# Redesigning a minibinder for a Chloroflexota nucleotidyl transferase domain protein

Our target was a polymerase nucleotidyl transferase domain-containing protein from unclassified Chloroflexota.

Target sequence: MSQIMLSIILDELRAKVSDLFGEQLESVILYGSHARGDARTDSDIDILIILLYDFDYFQMVNKVSYLTSEISLKYGVVISSAFITKEEFDQLRTPFLINIKQEGILV

Starting binder: DDERKEIAVLKDKIVQLMRYLIFRGEIASSSSFRRRIRRRQFAALHERVYRMRFAGTTSAEPLRDLVEALEGAIREFDAEADDDDDDDD

The predicted pose of the binder on its target:
Amino acid sequence: MSQIMLSIILDELRAKVSDLFGEQLESVILYGSHARGDARTDSDIDILIILLYDFDYFQMVNKVSYLTSEISLKYGVVISSAFITKEEFDQLRTPFLINIKQEGILV
Amino acid sequence: DDERKEIAVLKDKIVQLMRYLIFRGEIASSSSFRRRIRRRQFAALHERVYRMRFAGTTSAEPLRDLVEALEGAIREFDAEADDDDDDDD
Repeated sequence: MSQIMLSIILDELRAKVSDLFGEQLESVILYGSHARGDARTDSDIDILIILLYDFDYFQMVNKVSYLTSEISLKYGVVISSAFITKEEFDQLRTPFLINIKQEGILV
Repeated sequence: DDERKEIAVLKDKIVQLMRYLIFRGEIASSSSFRRRIRRRQFAALHERVYRMRFAGTTSAEPLRDLVEALEGAIREFDAEADDDDDDDD
């Protein structure tokens, strides 16, 4: 997948996520192989969605799955989304989150 | 067609649920030992998700079953994570 195509997909994703969450959305971060620059053609697009307030994860998955499935069908990609509150993202110091803070690209 | 769209939505939901389970497992513990143990706990579900992606699916029923299994695993994981996060009460 070209960097131009990735940029188009990420722009559409951010716009749709922003419309869905409004002021609850703090940021969207690309991480994983696409952020590192070592993605293979069939690599998932790994997205972290940071929200300001607590959320019900099952309700969140239902809202987001419709949105991401449309993009996935349109471009032939797999989007893998994770969710965290801003408070957790700032406070937790696990190696996984440290890597995202170092490698992640603001969408 | 409607079933093709439902399959796509279910596949996407499965990806999101599996990502949540892995992600929460990775951030729930300060210990690399516990994180390795959690990865083993999820291995069977991860294999089912992998097979769903590569074996092809022409009906929604197996995907709904996998969604239910993932949701059950998340509920059990969240109950355990709450215990780990408490102040020793």

Every structure and binding effect here was computed, and none was measured in an experiment.

## Q16I

The Q16I variant was predicted to leave this binder better able to bind the target. In the binder's first helix, glutamine had hydrogen-bonded to the target's I79 and S81. Isoleucine gave up those bonds, stayed against target V61 and S81, and reached S65 and F83. A nonpolar side chain probably suited this partly oily patch, and Q16I entered the running best.

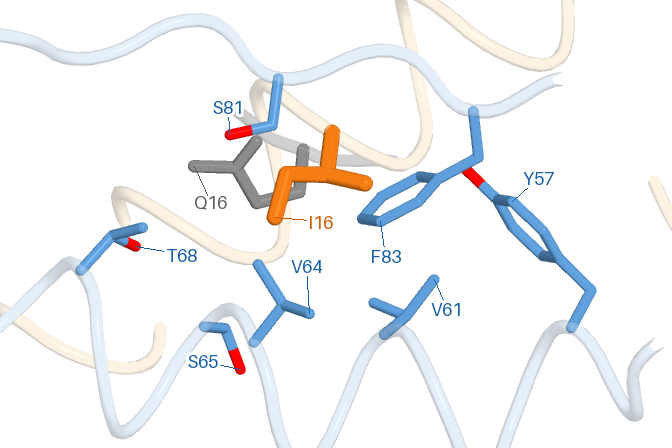
Q16I near target V61, S65, S81 and F83, with the old side chain gray, the new one orange and target residues blue. Each close-up shows one of several predicted models, with close polar atoms joined by dashes; the text goes by what most predictions agree on, which may be fewer bonds.

## I16R

Modeling suggested that, upon I16R, the binder lost much of its affinity. No reliable bound arrangement emerged, so we had no new contacts to read. Plausibly, a long, charged side chain fitted poorly between the target's V61 and F83. Isoleucine stayed.

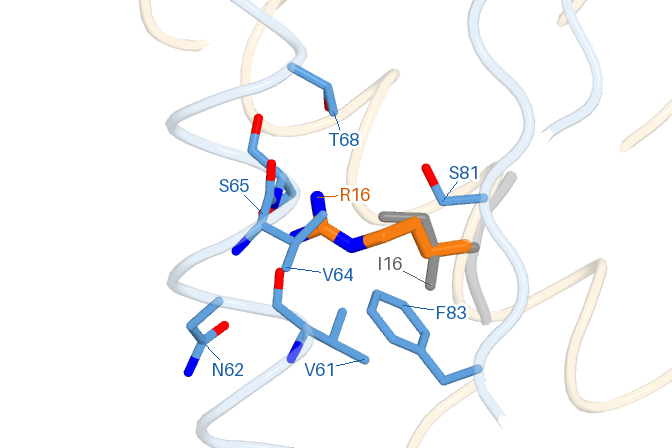
I16R laid onto the earlier design's pose, near target V61, V64 and F83.

## K5W and E26Y

With K5W and E26Y, the running best remained by far the better predicted binder. In the first helix, K5 had touched target Y66 and hydrogen-bonded to S69, while E26 had bonded to the backbone of target F96. The variant could not be placed with confidence, and either bulky ring might have been responsible.

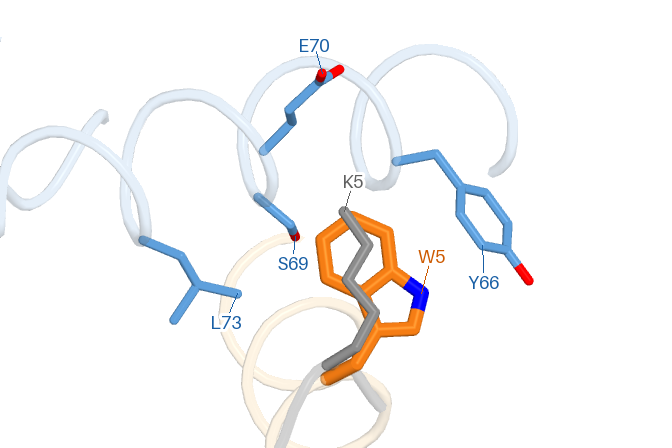
K5W near target Y66, S69 and L73.

## I16M and F23Y

Given I16M and F23Y, the target was expected to find the binder an essentially unchanged partner. Methionine kept isoleucine's contacts and added target V64. Tyrosine, farther along the helix, lay against target I84, F96 and L97, just as phenylalanine had. A few neighboring contacts slipped away, and neither replacement was kept.

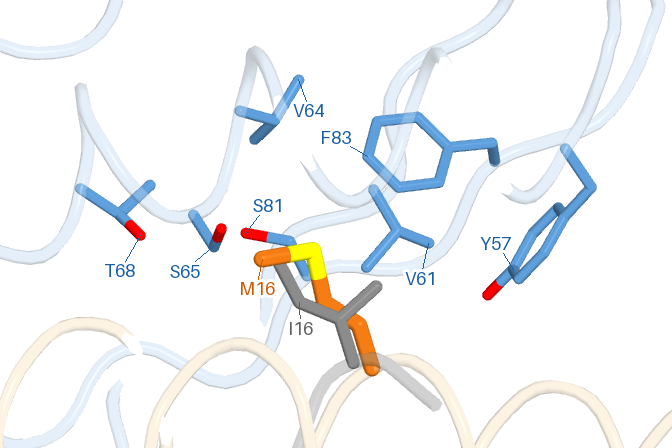
I16M near target V61, V64 and F83.

## I16T and R19F

The I16T and R19F variant was predicted to bind about as well as the running best. Threonine lost target S65 and F83 but hydrogen-bonded to the S81 backbone, which may have compensated. Binder R19 had rested on target A82 and F96, whereas phenylalanine only grazed Y31 and S80. We moved on without either replacement.

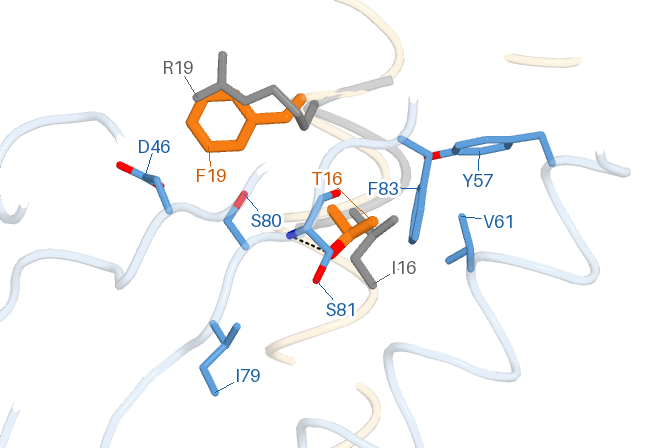
I16T and R19F near target V61, S80, S81 and F83.

## R53L

Modeling suggested that, upon R53L, the binder lost affinity. This arginine, in the second helix, had formed a salt bridge with D44 in a target loop. Leucine, shorter and uncharged, found no lasting contact. Losing the charge pair was the likely cost, so arginine stayed.

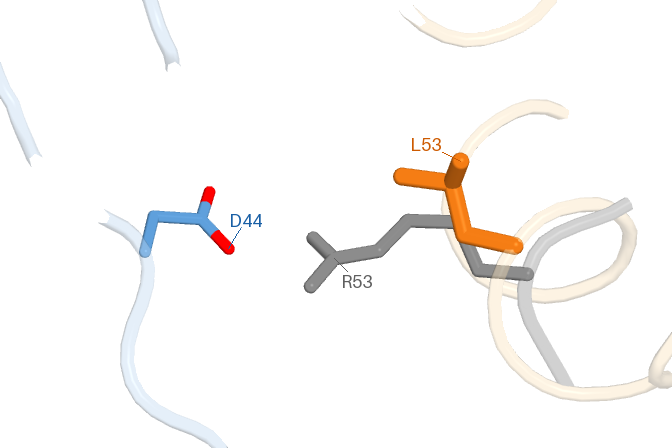
R53L near target D44.

## E26F and R53K

Against E26F with R53K, the running best kept a wide lead in predicted binding. The model found no convincing complex. Phenylalanine could not supply the side-chain hydrogen bond from binder E26 to the target's F96 backbone, and lysine, though still positive, might have reached target D44 less well. We could not separate those explanations.

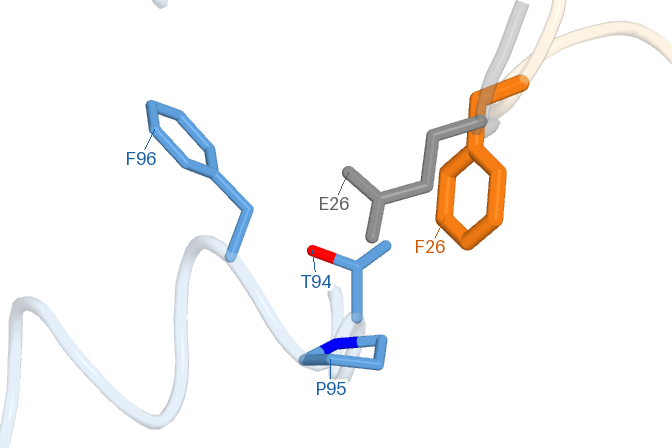
E26F near target T94, P95 and F96.

## F23H and D78F

With F23H and D78F built in, the target was expected to find the binder a tighter partner. Histidine left target I84, kept F96 and L97, and gained a hydrogen bond to T94, suggesting that a polar ring suited this loop edge. Position 78, in the binder's third helix, made no persistent target contact before or after. Neither replacement was tested alone, so we could not divide the credit. Both joined the running best.

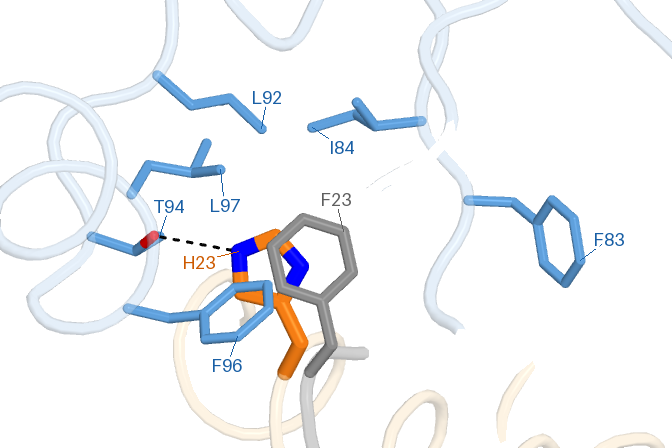
F23H near target T94, F96 and L97.

## I27S

The I27S variant was predicted to leave the binder about as able to bind. Isoleucine, late in the first helix, had touched target L92, while the smaller serine held on to nothing. The salt bridge from binder R24 to target E88 also disappeared. These peripheral contacts apparently mattered little, and I27 remained.

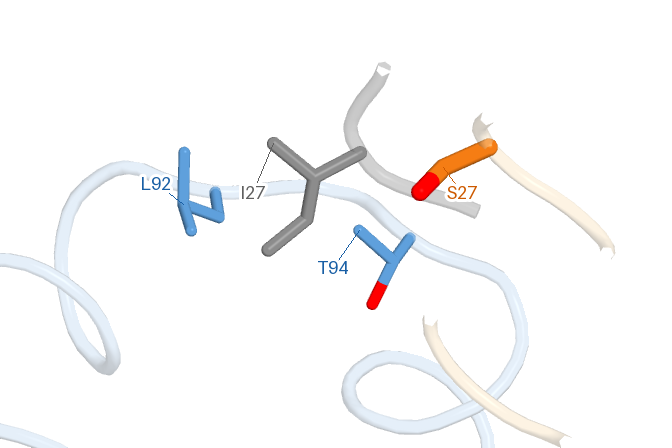
I27S near target L92 and T94.

## Y20I and R75I

Modeling suggested that, upon Y20I and R75I, affinity fell sharply, and no trustworthy pose was found. Binder Y20 had leaned on target Y57, and R75, from the third helix, on target F58. Short, branched isoleucines may have covered those rings poorly, although either replacement alone could have explained the loss.

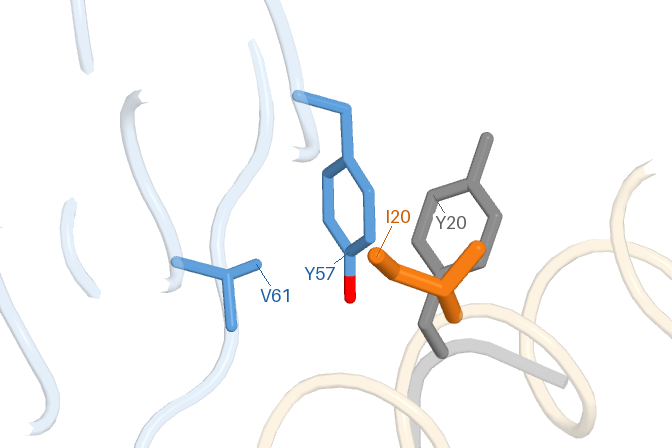
Y20I laid onto the earlier design's pose, near target Y57 and V61.

## K5R and D12A

Once K5R and D12A went in, the running best was outperformed in predicted binding. Yet contacts were lost. Lysine had engaged target Y66, S69 and L73, whereas arginine only brushed L73. Alanine stayed against target S65 but shed aspartate's hydrogen bonds to T68, S69 and S72. The contacts did not explain the gain, though perhaps burying aspartate's charge had cost more than its bonds repaid. Both replacements were carried forward.

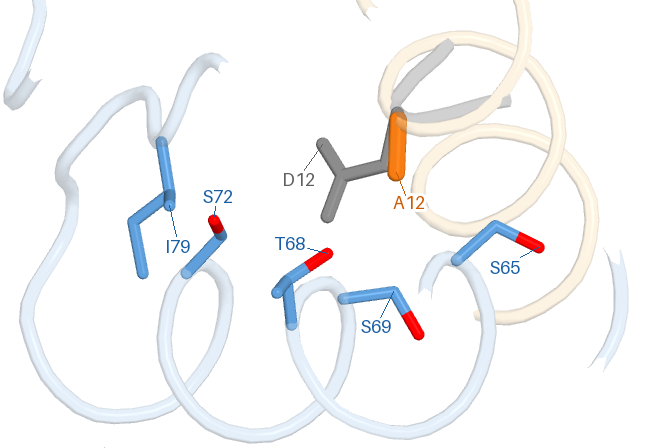
D12A near target S65, T68, S69 and S72.

## E26Q

With E26Q, the target was expected to find the binder much the same partner. Glutamine preserved the contacts with target T94 and P95 and the hydrogen bond to the F96 backbone, while also nestling against F96. The negative charge therefore seemed dispensable, but glutamate stayed in the running best.

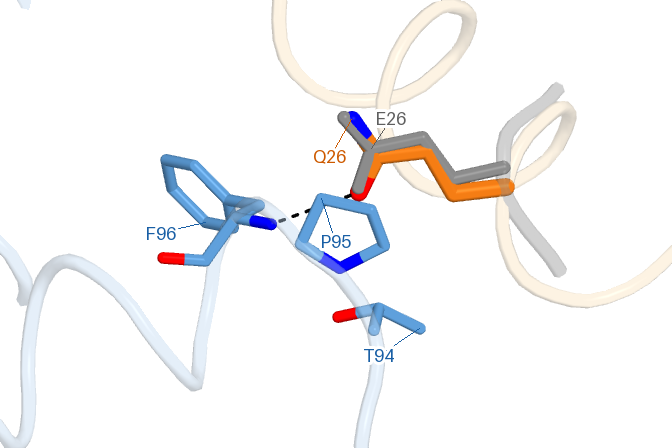
E26Q near target T94, P95 and F96.

## R19Y and R75K

The R19Y and R75K variant was predicted to leave the binder far less able to bind. Position 19 shifted from target F96 to S80, and binder H23 lost its hold on target T94. Lysine still touched target F58, as arginine had. Disturbance around H23 was one possible cause, but a ring at 19 had been tolerated alongside I16T, and R75K could not be cleared. Both arginines stayed.

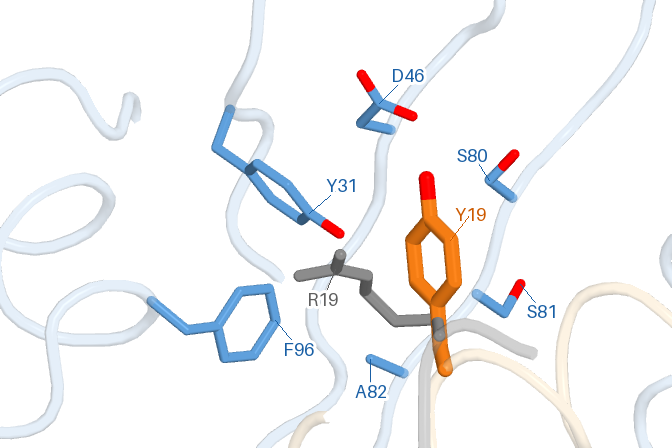
R19Y near target S80 and F96.

## V9Y

Modeling suggested that, upon V9Y, the binder roughly retained its affinity. Valine, early in the first helix, had sat against target Y66 and S69. Tyrosine kept Y66, traded S69 for S65 and hydrogen-bonded to N62, while binder K13 lost some contact with N62. The exchanges seemed to balance, and valine remained.

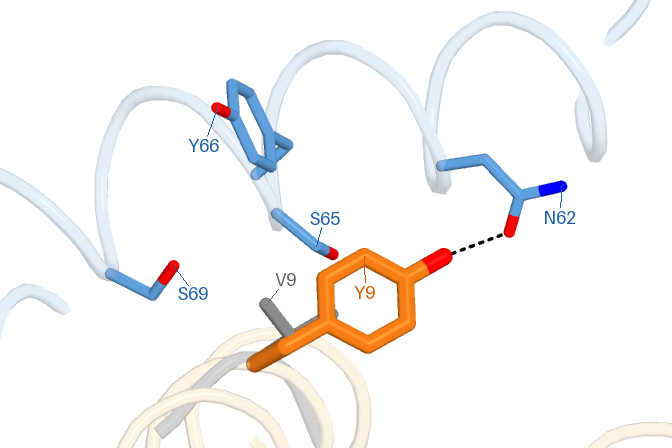
V9Y near target N62, S65, Y66 and S69.

## L17M

When L17M went ahead, the running best was surpassed in predicted binding. Leucine, midway along the first helix, had touched target Y57 and V61, and methionine touched only V61. Binder I27 regained target L92, but it had also done so in steps without improvement. Methionine's flexibility may have eased the fit, though the contacts gave no clear reason. L17M was kept.

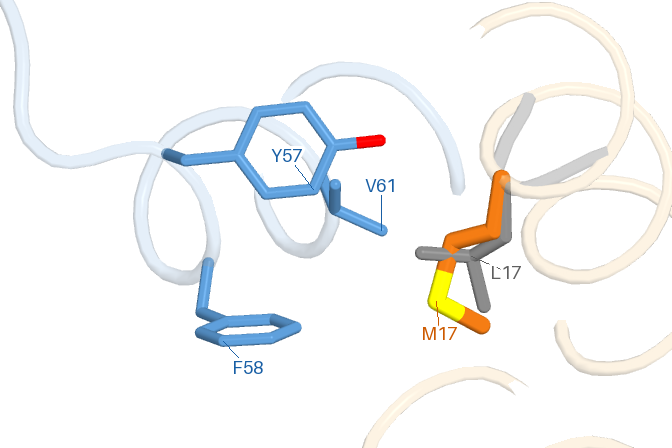
L17M near target Y57, F58 and V61.

## Y20F

With Y20F, the target was expected to find the binder a comparable partner. Phenylalanine lay against target Y57 as tyrosine had, suggesting that the hydroxyl contributed little. Tyrosine was retained.

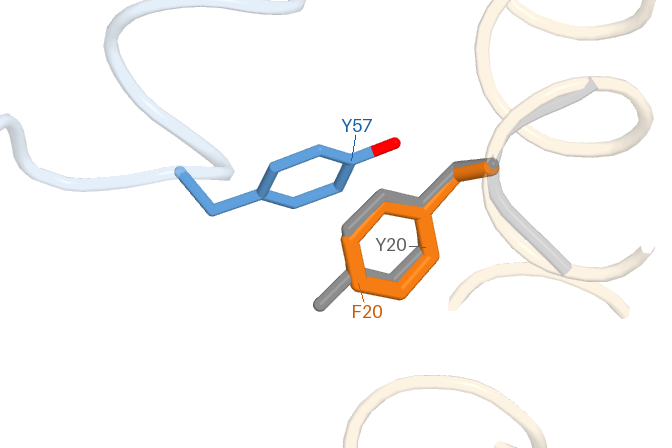
Y20F near target Y57.

## The resulting design and what the target wanted

The best design overall carried K5R, D12A, Q16I, L17M, F23H and D78F. It was predicted to bind far better than the start, with a confidently modeled interface.

Final binder: DDERREIAVLKAKIVIMMRYLIHRGEIASSSSFRRRIRRRQFAALHERVYRMRFAGTTSAEPLRDLVEALEGAIREFFAEADDDDDDDD

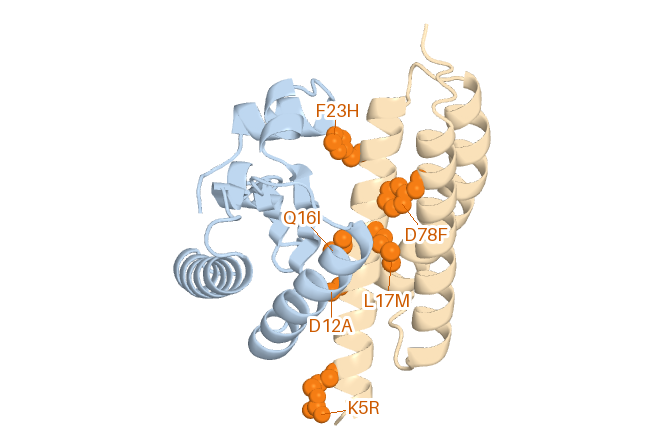
The final complex, with the target pale blue, the binder pale orange and side chains that differ from the start as orange spheres.

The binder's first helix carried most of the interface. At its center, the predictions favored an uncharged residue at 16, with isoleucine against target V61 and F83, and methionine at 17. Methionine and threonine at 16 were tolerated in paired replacements, whereas arginine was the one to avoid. Alanine at 12 with arginine at 5 was favored as a pair, as was histidine at 23, bonding to target T94, with phenylalanine at 78.

In the final model, that phenylalanine did reach target Y57 and F58, an aromatic patch also covered by binder Y20, I74 and R75. Either tyrosine or phenylalanine served at 20. Caution was warranted at 75, since both variants that replaced its arginine fared badly, although each carried another change.

Toward the edges, binder positions 9 and 27 were forgiving. The predictions favored arginine at 53 to pair with target D44, and glutamate or glutamine at 26 to bond with the target's F96 backbone. They argued against leucine at 53 and, less conclusively, against aromatic rings at 26.